# Mutating a minibinder against a bacterial RiboL-PSP-HEPN domain-containing protein

Target sequence: MKKDYSERSDLEKIKSNWNKVNGLYERKEWSTVILRASTSVELSANLVIRNELQNNKNNDSDFVSHLLIWANGIRGKFDKLLIPIFKGSDFEKELKKLNTKAQNINQERNSIAHSGQFKEKSTAEKIIKESQLIIETLIKQYHKDFELKKILEK

Starting minibinder: QDDDDDDNDDDDDIDEDIEFIRNIVVYIKKYGPGYKDFFKDMLKDFVKDNPELKKEFERLLNK

The two are predicted to dock like this:
């Protein structure tokens, strides 16, 4: 028996992770901000992929969970799942624009995780802005009123 | 069955892509034609510009 996907738990995880990004930014932990913001983007991609594949295409939840592992990271989820899922729709064009920002976030995250590079405030602020745009654009497909906490004043 | 593939160039992205294809083909075969049209079409697009991936996809579908 297939289980329908309930997004509430994942929405709470996205909001919880974003609150942690805010706390890290206030503590001036620039590299950790980038890591946590990238996690929030990935969780948002997971939410959309599960809604589309489980609820809209009625696929098995265990299979979709394995797809999310196999299409690993922000880059994998955009290229292998999100863009193909929305192929031919108006949203595909928007996803391709977001994908450029997603690739930048993924690249910054990898440079921290794999080479231990220090990141500066300006990079962390750019990643916060790009992450918030991606997350809100993705989640607003299902929740028009969704907004993340504003971390940056301008 | 699942790991006797040895197209082992130094490209880690190719190995991940082959594993992605393999796992989806297993799913397609398990659930039959009604489930597989989306994933089959998705994989066709995924592999269309990479002859190595396309060859592996067609090999797995024919097993």
């Amino acid at each position: 028996m297939k289980k329908d996907y309930s997004e509430r738990s994942d929405l709470e995880k996205i909001k919880s992770n974003w609150n942690k990004v805010n706390g890290l930014y206030e503590r001036k932990e620039w590299s950790t901000v980038i890591l946590r913001a990238s996690t929030s983007v990935e969780l948002s991609a997971n939410l959309v992929i599960r809604n589309e594949l489980q609820n809209n295409k009625n696929n098995d939840s265990d299979f979709v969970s394995h797809l999310l592992i196999w299409a690993n990271g922000i880059r994998g989820k955009f290229d292998k799942l999100l863009i193909p899922i929305f192929k031919g729709s108006d949203f595909e064009k928007e996803l391709k624009k977001l994908n450029t920002k997603a690739q930048n976030i993924n690249q910054e995250r990898n440079s921290i995780a794999h080479s231990g590079q220090f990141k500066e405030k300006s990079t962390a602020e750019k990643i916060i802005k790009e992450s918030q745009l991606i997350i809100e654009t993705l989640i607003k497909q299902y929740h028009k009123d969704f907004e993340l906490k504003k971390i940056l004043e301008k | 069955q699942d790991d006797d593939d040895d197209d082992n160039d130094d490209d880690d992205d190719i190995d991940e892509d082959i594993e992605f294809i393999r796992n989806i083909v297993v799913y397609i075969k398990k659930y039959g034609p009604g489930y597989k049209d989306f994933f089959k079409d998705m994989l066709k697009d995924f592999v269309k510009d990479n002859p190595e991936l396309k060859k592996e996809f067609e090999r797995l579908l024919n097993k």

All structures and binding outcomes here were predicted by computer, and none was measured.

## Round 1: F38M

F38M, in the binder's second helix, ranked lower than the starting design. It replaced a rigid aromatic ring with a flexible side chain, but neither version could be placed reliably on the target, so contacts offered no explanation.

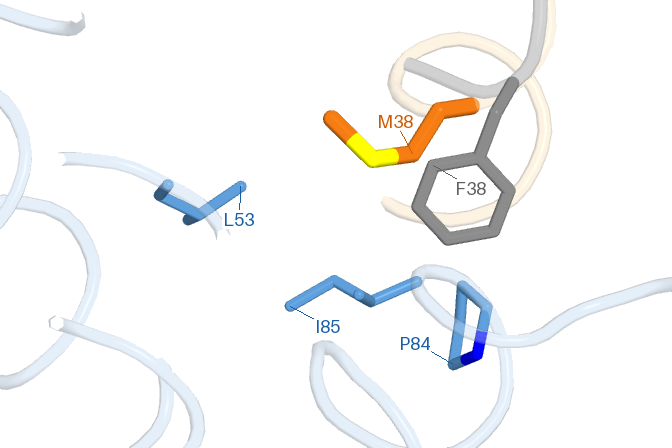
F38M near target Leu53, Pro84 and Ile85, with the old binder laid onto the new pose and, as in all close-ups, the old side chain gray, the new one orange and target residues blue. In every panel, a dashed line is a polar contact in that particular model; the discussion ignores those that don't recur across predictions.

## Round 2: D13Y and Y35N

D13Y and Y35N together were expected to enhance affinity, and the variant became the incumbent. The binder now took a defined position. Tyr13, in the first helix, lay against target Arg75, while loop residue Asn35 touched target Lys57 and Asn59 and hydrogen-bonded to the Lys57 backbone. Aromatic rings sit well against arginine, and a small amide can reach backbone groups, so either mutation may have helped.

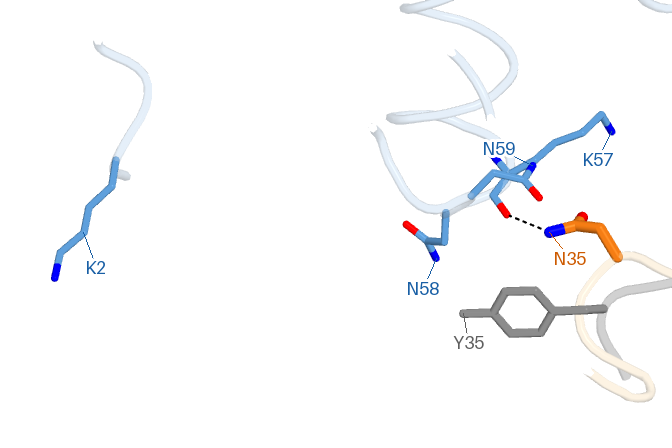
Y35N with target Lys2, Lys57, Asn58 and Asn59.

## Round 3: F38Y

F38Y was predicted to bind more tightly and was carried forward. Phe38 had touched target Leu53, Lys57 and Ile85, whereas Tyr38 kept only Lys57. The lost contacts did not explain the gain, although a ring with a polar hydroxyl may suit a partly exposed position beside lysine.

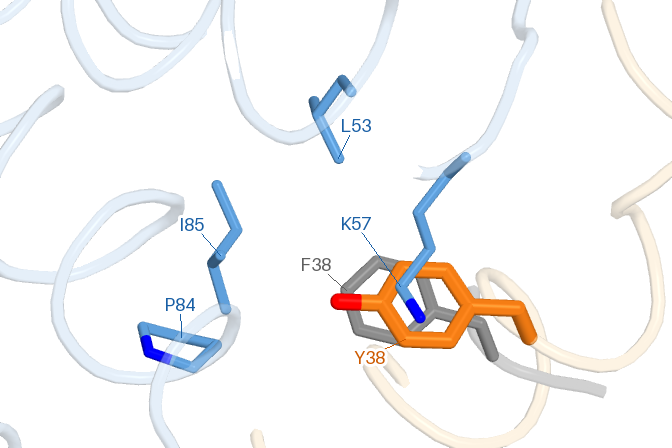
F38Y with target Leu53, Lys57, Pro84 and Ile85.

## Round 4: I24F

I24F, in the first helix, ranked level with the incumbent and was not kept. Like isoleucine, the phenylalanine rested on target Leu67 and Trp70, and it also reached Phe63. However, binder Phe39 lost its contact with Leu67, suggesting that the larger ring gained ground at a neighbor's expense.

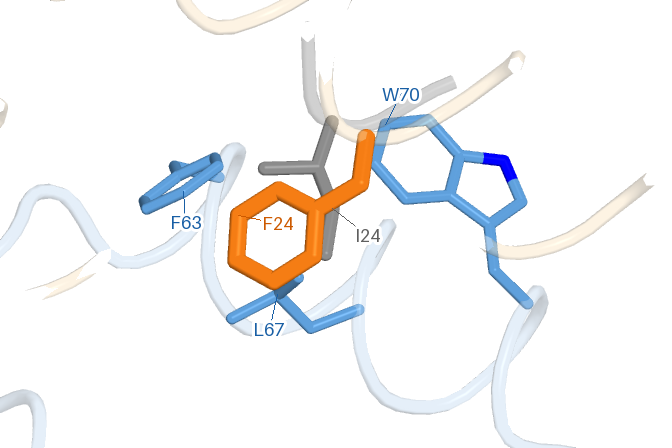
I24F with target Phe63, Leu67 and Trp70.

## Round 5: L60T

L60T left predicted affinity essentially unchanged, and the incumbent stayed. Neither side chain at this third-helix position made lasting contact with the target. Elsewhere, binder Tyr27 reached target His66 and binder Pro33 reached Phe63, with no evident benefit.

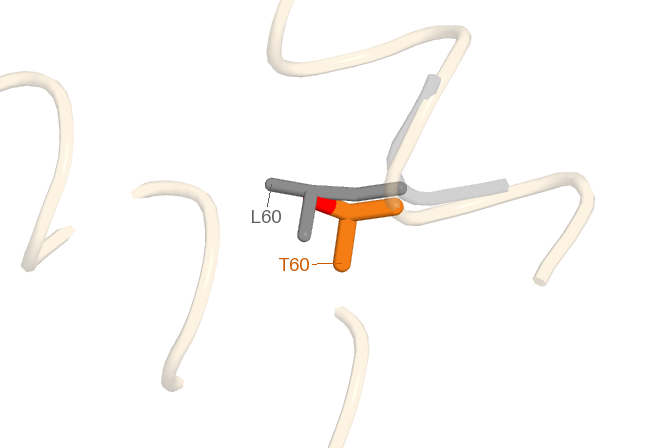
L60T, with no target residue close enough to be drawn.

## Round 6: E16A, Y27G and D45E

The combination of E16A, Y27G and D45E was expected to be a much weaker binder, and it had no reliable placement. In the incumbent, Glu16 grazed target Arg75 and Lys80, Tyr27 lay on Phe63 and Trp70, and Asp45 formed a salt bridge with Lys87. Glycine removes the ring and tends to destabilize helices, making Y27G a plausible cause, but the lost charge at 16 or the longer acid at 45 could also have contributed.

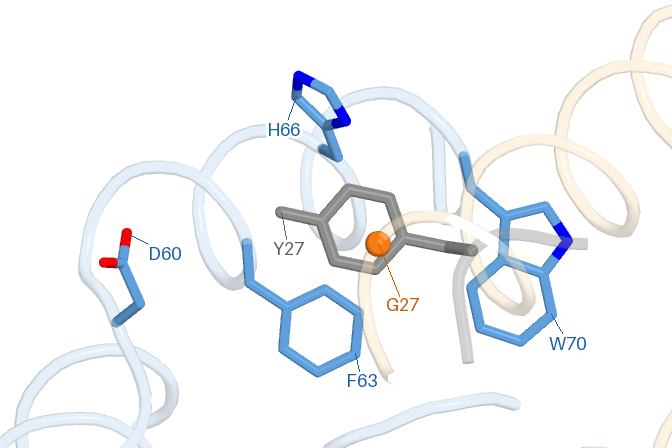
Y27G with target Asp60, Phe63, His66 and Trp70.

## Round 7: D11L, I21V and P33V

With D11L, I21V and P33V, the design outperformed the incumbent by a wide margin in silico and replaced it. Loop position 11 and first-helix position 21 had no persistent target contact before or after. In the loop between the first two helices, Val33 settled on target Phe63, which Pro33 had not held steadily, and binder Tyr27 gained His66.

Valine offers a compact nonpolar surface for an aromatic ring. Yet similar contacts had appeared in round 5 without benefit, so effects on the binder's own fold may also have mattered. No single mutation could be credited.

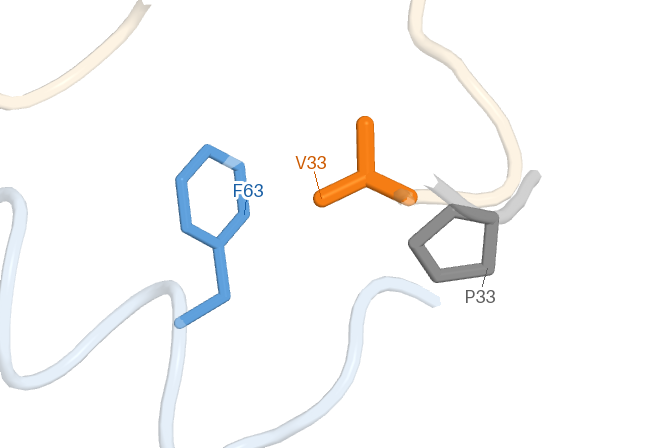
P33V with target Phe63.

## Round 8: I24F, G34K and F46Y

Combining I24F, G34K and F46Y produced no clear change in rank, and none was retained. Phe24 again added target Phe63 while binder Phe39 lost Leu67. Lys34 touched target Asn58, where the loop glycine had made no steady contact, and second-helix position 46 stayed against Lys80 with either ring. Binder Met42 also gained Ile85, but the added contacts brought no net advantage.

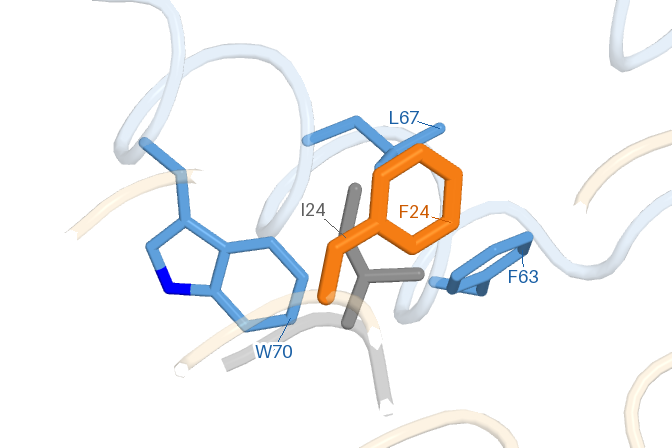
I24F with target Phe63, Leu67 and Trp70.

## Round 9: G34K and F46Y

G34K and F46Y without I24F also performed on a par with the incumbent in silico and were set aside. Lys34 only brushed target Asn58 and Asn59, and Tyr46 kept the Lys80 contact.

The binder shifted, however. Its Asp17 packed against target Lys80, its Glu19 met Trp70, and a backbone hydrogen bond linked its Asn23 to His66. Meanwhile, binder Ile24 and Tyr27 both left Trp70. These gains and losses may have canceled out.

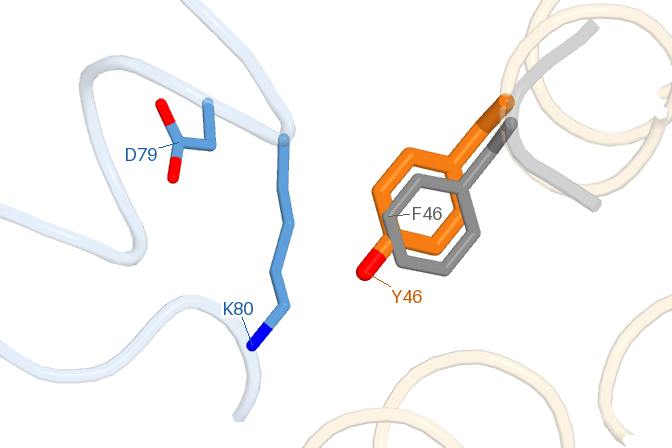
F46Y with target Asp79 and Lys80.

## Round 10: N23Q, I24V and Y38F

N23Q, I24V and Y38F together were expected to reduce affinity sharply. Gln23 touched target Trp70 as Asn23 had, but the shorter Val24 kept only Trp70 and lost Leu67. Phe38 added Pro84 and Ile85 to its Lys57 contact. Elsewhere, binder Phe20 gained target Leu81 and Tyr27 lost His66.

Valine may have left the hydrophobic patch underfilled, and Y38F reversed the favorable change of round 3, although their separate effects were unknown. Touching more of the target was again no guarantee of improvement.

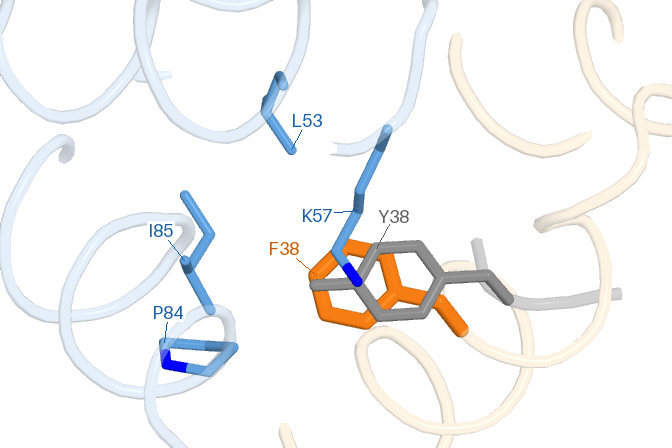
Y38F with target Leu53, Lys57, Pro84 and Ile85.

## Round 11: D17W, Y27L and F39Y

The variant carrying D17W, Y27L and F39Y ranked far lower, with no dependable position on the target. Asp17 had formed a salt bridge with target Lys80, which tryptophan cannot do. Tyr27 had spanned Phe63, His66 and Trp70, a broad surface for leucine to cover. Phe39, in the second helix, had nestled among Leu53, Asn59, Phe63 and Leu67, a largely nonpolar site where an added hydroxyl might be hard to accommodate. Any of these changes could have contributed.

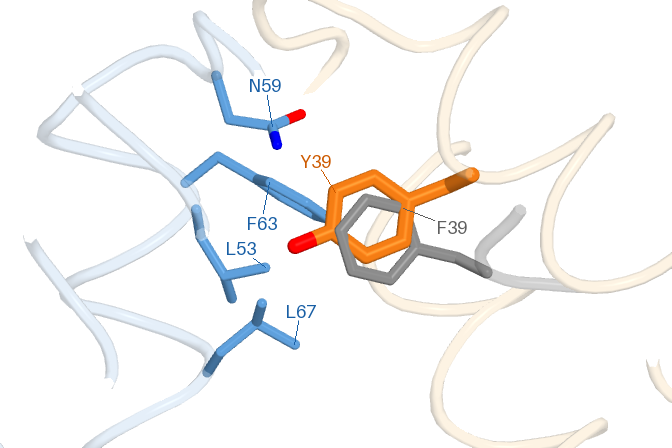
F39Y with target Leu53, Asn59, Phe63 and Leu67.

## Round 12: I24F and K29V

Pairing I24F with K29V gave a design predicted to bind more weakly. First-helix position 29 had no stable target contact as lysine or valine. Phe24 once more added target Phe63 while binder Phe39 lost Leu67, and binder Met42 gained Ile85. Crowding near Leu67 was one possible cause, and valine's poorer fit to a helix was another.

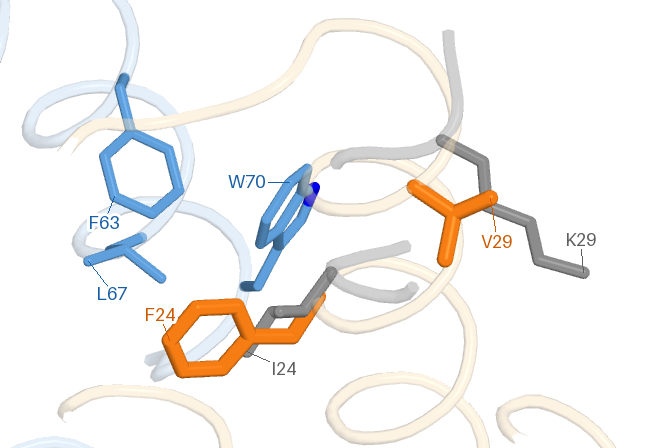
I24F and K29V with target Phe63, Leu67 and Trp70.

## Round 13: F20Q, I24L and F39E

F20Q, I24L and F39E underperformed severely in silico, leaving the binder's placement uncertain. Phe20, in the first helix, had covered target Trp70, Ala71 and Lys80, while Ile24 and Phe39 had shared Leu67. Leucine preserved the nonpolar character of position 24, but the other mutations replaced aromatic rings with polar groups. Burying a glutamate among the target's leucines and Phe63 would probably be costly, though it was not tested alone.

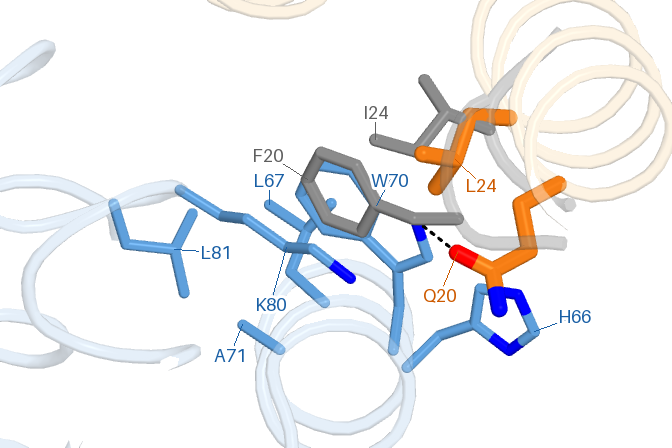
F20Q and I24L with target His66, Leu67, Trp70, Ala71, Lys80 and Leu81.

## Round 14: Y13L and I24P

Y13L with I24P was predicted to bind far more weakly, and no trustworthy arrangement of the complex emerged. Leucine removed the ring that had rested on target Arg75. Proline replaced the isoleucine facing Leu67 and Trp70 and, lacking a backbone amide hydrogen, may have distorted the first helix. Their individual effects could not be separated.

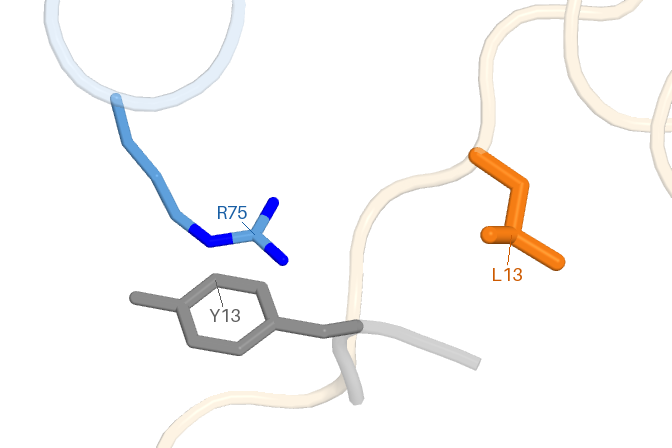
Y13L near target Arg75, with the variant laid onto the earlier design's pose.

## Round 15: D12A

D12A was expected to have little effect on affinity and was not adopted. Neither aspartate nor alanine at this loop position engaged the target consistently, so the charge appeared dispensable.

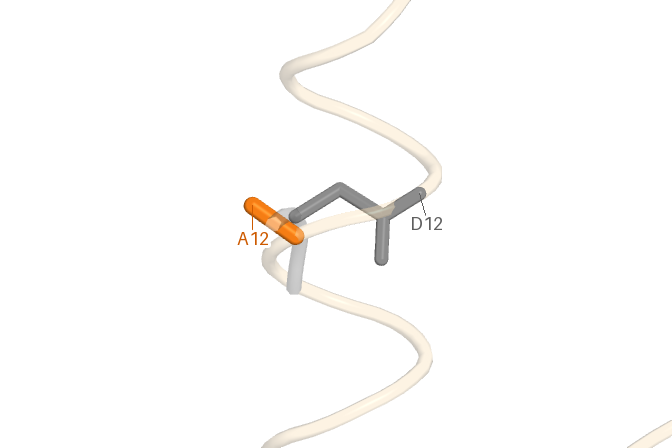
D12A, with no target residue near enough to be drawn.

## Round 16: I24F

I24F alone ranked lower than the incumbent. The familiar exchange recurred: Phe24 kept target Leu67 and Trp70 and added Phe63, while binder Phe39 lost Leu67. The mutation had been neutral in round 4, so its cost seemed to depend on the surrounding sequence. It could also account for the decline in round 12 without any help from K29V.

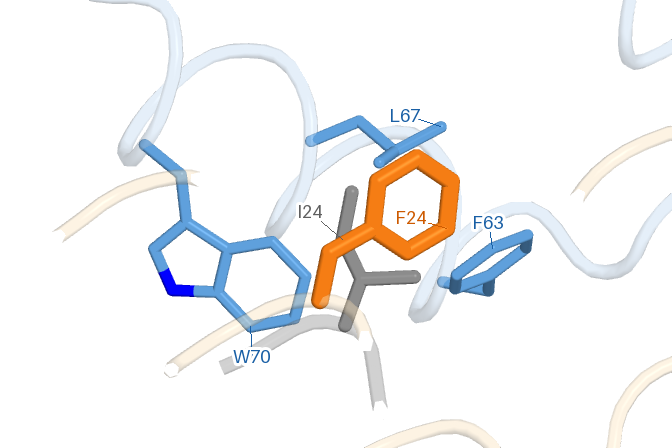
I24F with target Phe63, Leu67 and Trp70.

## Round 17: Y38L

Y38L was expected to be a weaker binder and was discarded. Leucine touched target Lys57 just as tyrosine had, so the contacts did not distinguish them. Since methionine and phenylalanine had also ranked below their alternatives here, the site may favor a flat ring with a polar tip over a purely nonpolar side chain.

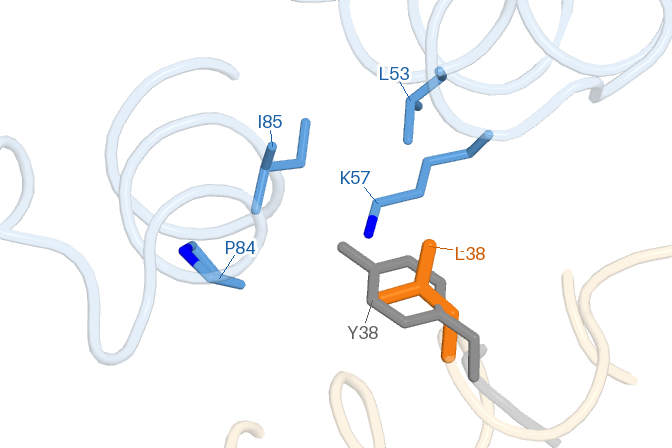
Y38L with target Leu53, Lys57, Pro84 and Ile85.

## The resulting design

The best design came from round 7 and carried D11L, D13Y, I21V, P33V, Y35N and F38Y. It ranked far higher than the start and had a confidently predicted interface.

Final sequence: QDDDDDDNDDLDYIDEDIEFVRNIVVYIKKYGVGNKDYFKDMLKDFVKDNPELKKEFERLLNK

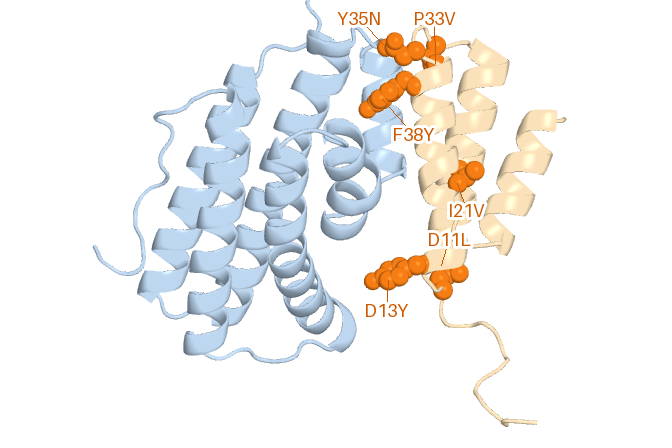
The whole final complex, with the target pale blue, the binder pale orange and side chains that differ from the start as orange spheres.

## What this target wants from a binder

The predictions favored nonpolar coverage of target Phe63, Leu67 and Trp70. The binder supplied aromatic rings at 20, 27 and 39, a medium-sized isoleucine at 24 and a compact valine at 33, with Asn23 also touching Trp70. Support for most of these choices came from combined mutations, so their individual importance remained uncertain.

Around that patch, the favored design matched the target's basic residues with acids and rings. Binder Glu16, Asp17 and Asp45 formed salt bridges with Arg75, Lys80 and Lys87, respectively, while binder Tyr13, Tyr38 and Phe46 lay against Arg75, Lys57 and Lys80. Binder Asn35 hydrogen-bonded to target Asn59 and the Lys57 backbone, and binder Met42 rested on Pro84. Tyrosine at 38 had the most direct support, outranking both phenylalanine and leucine in single mutations.

The predictions disfavored combinations that removed the central rings, put polar groups at 39, or introduced glycine or proline into the first helix. Enlarging position 24 to phenylalanine never improved the ranking, and extra contacts alone were a poor guide to predicted affinity.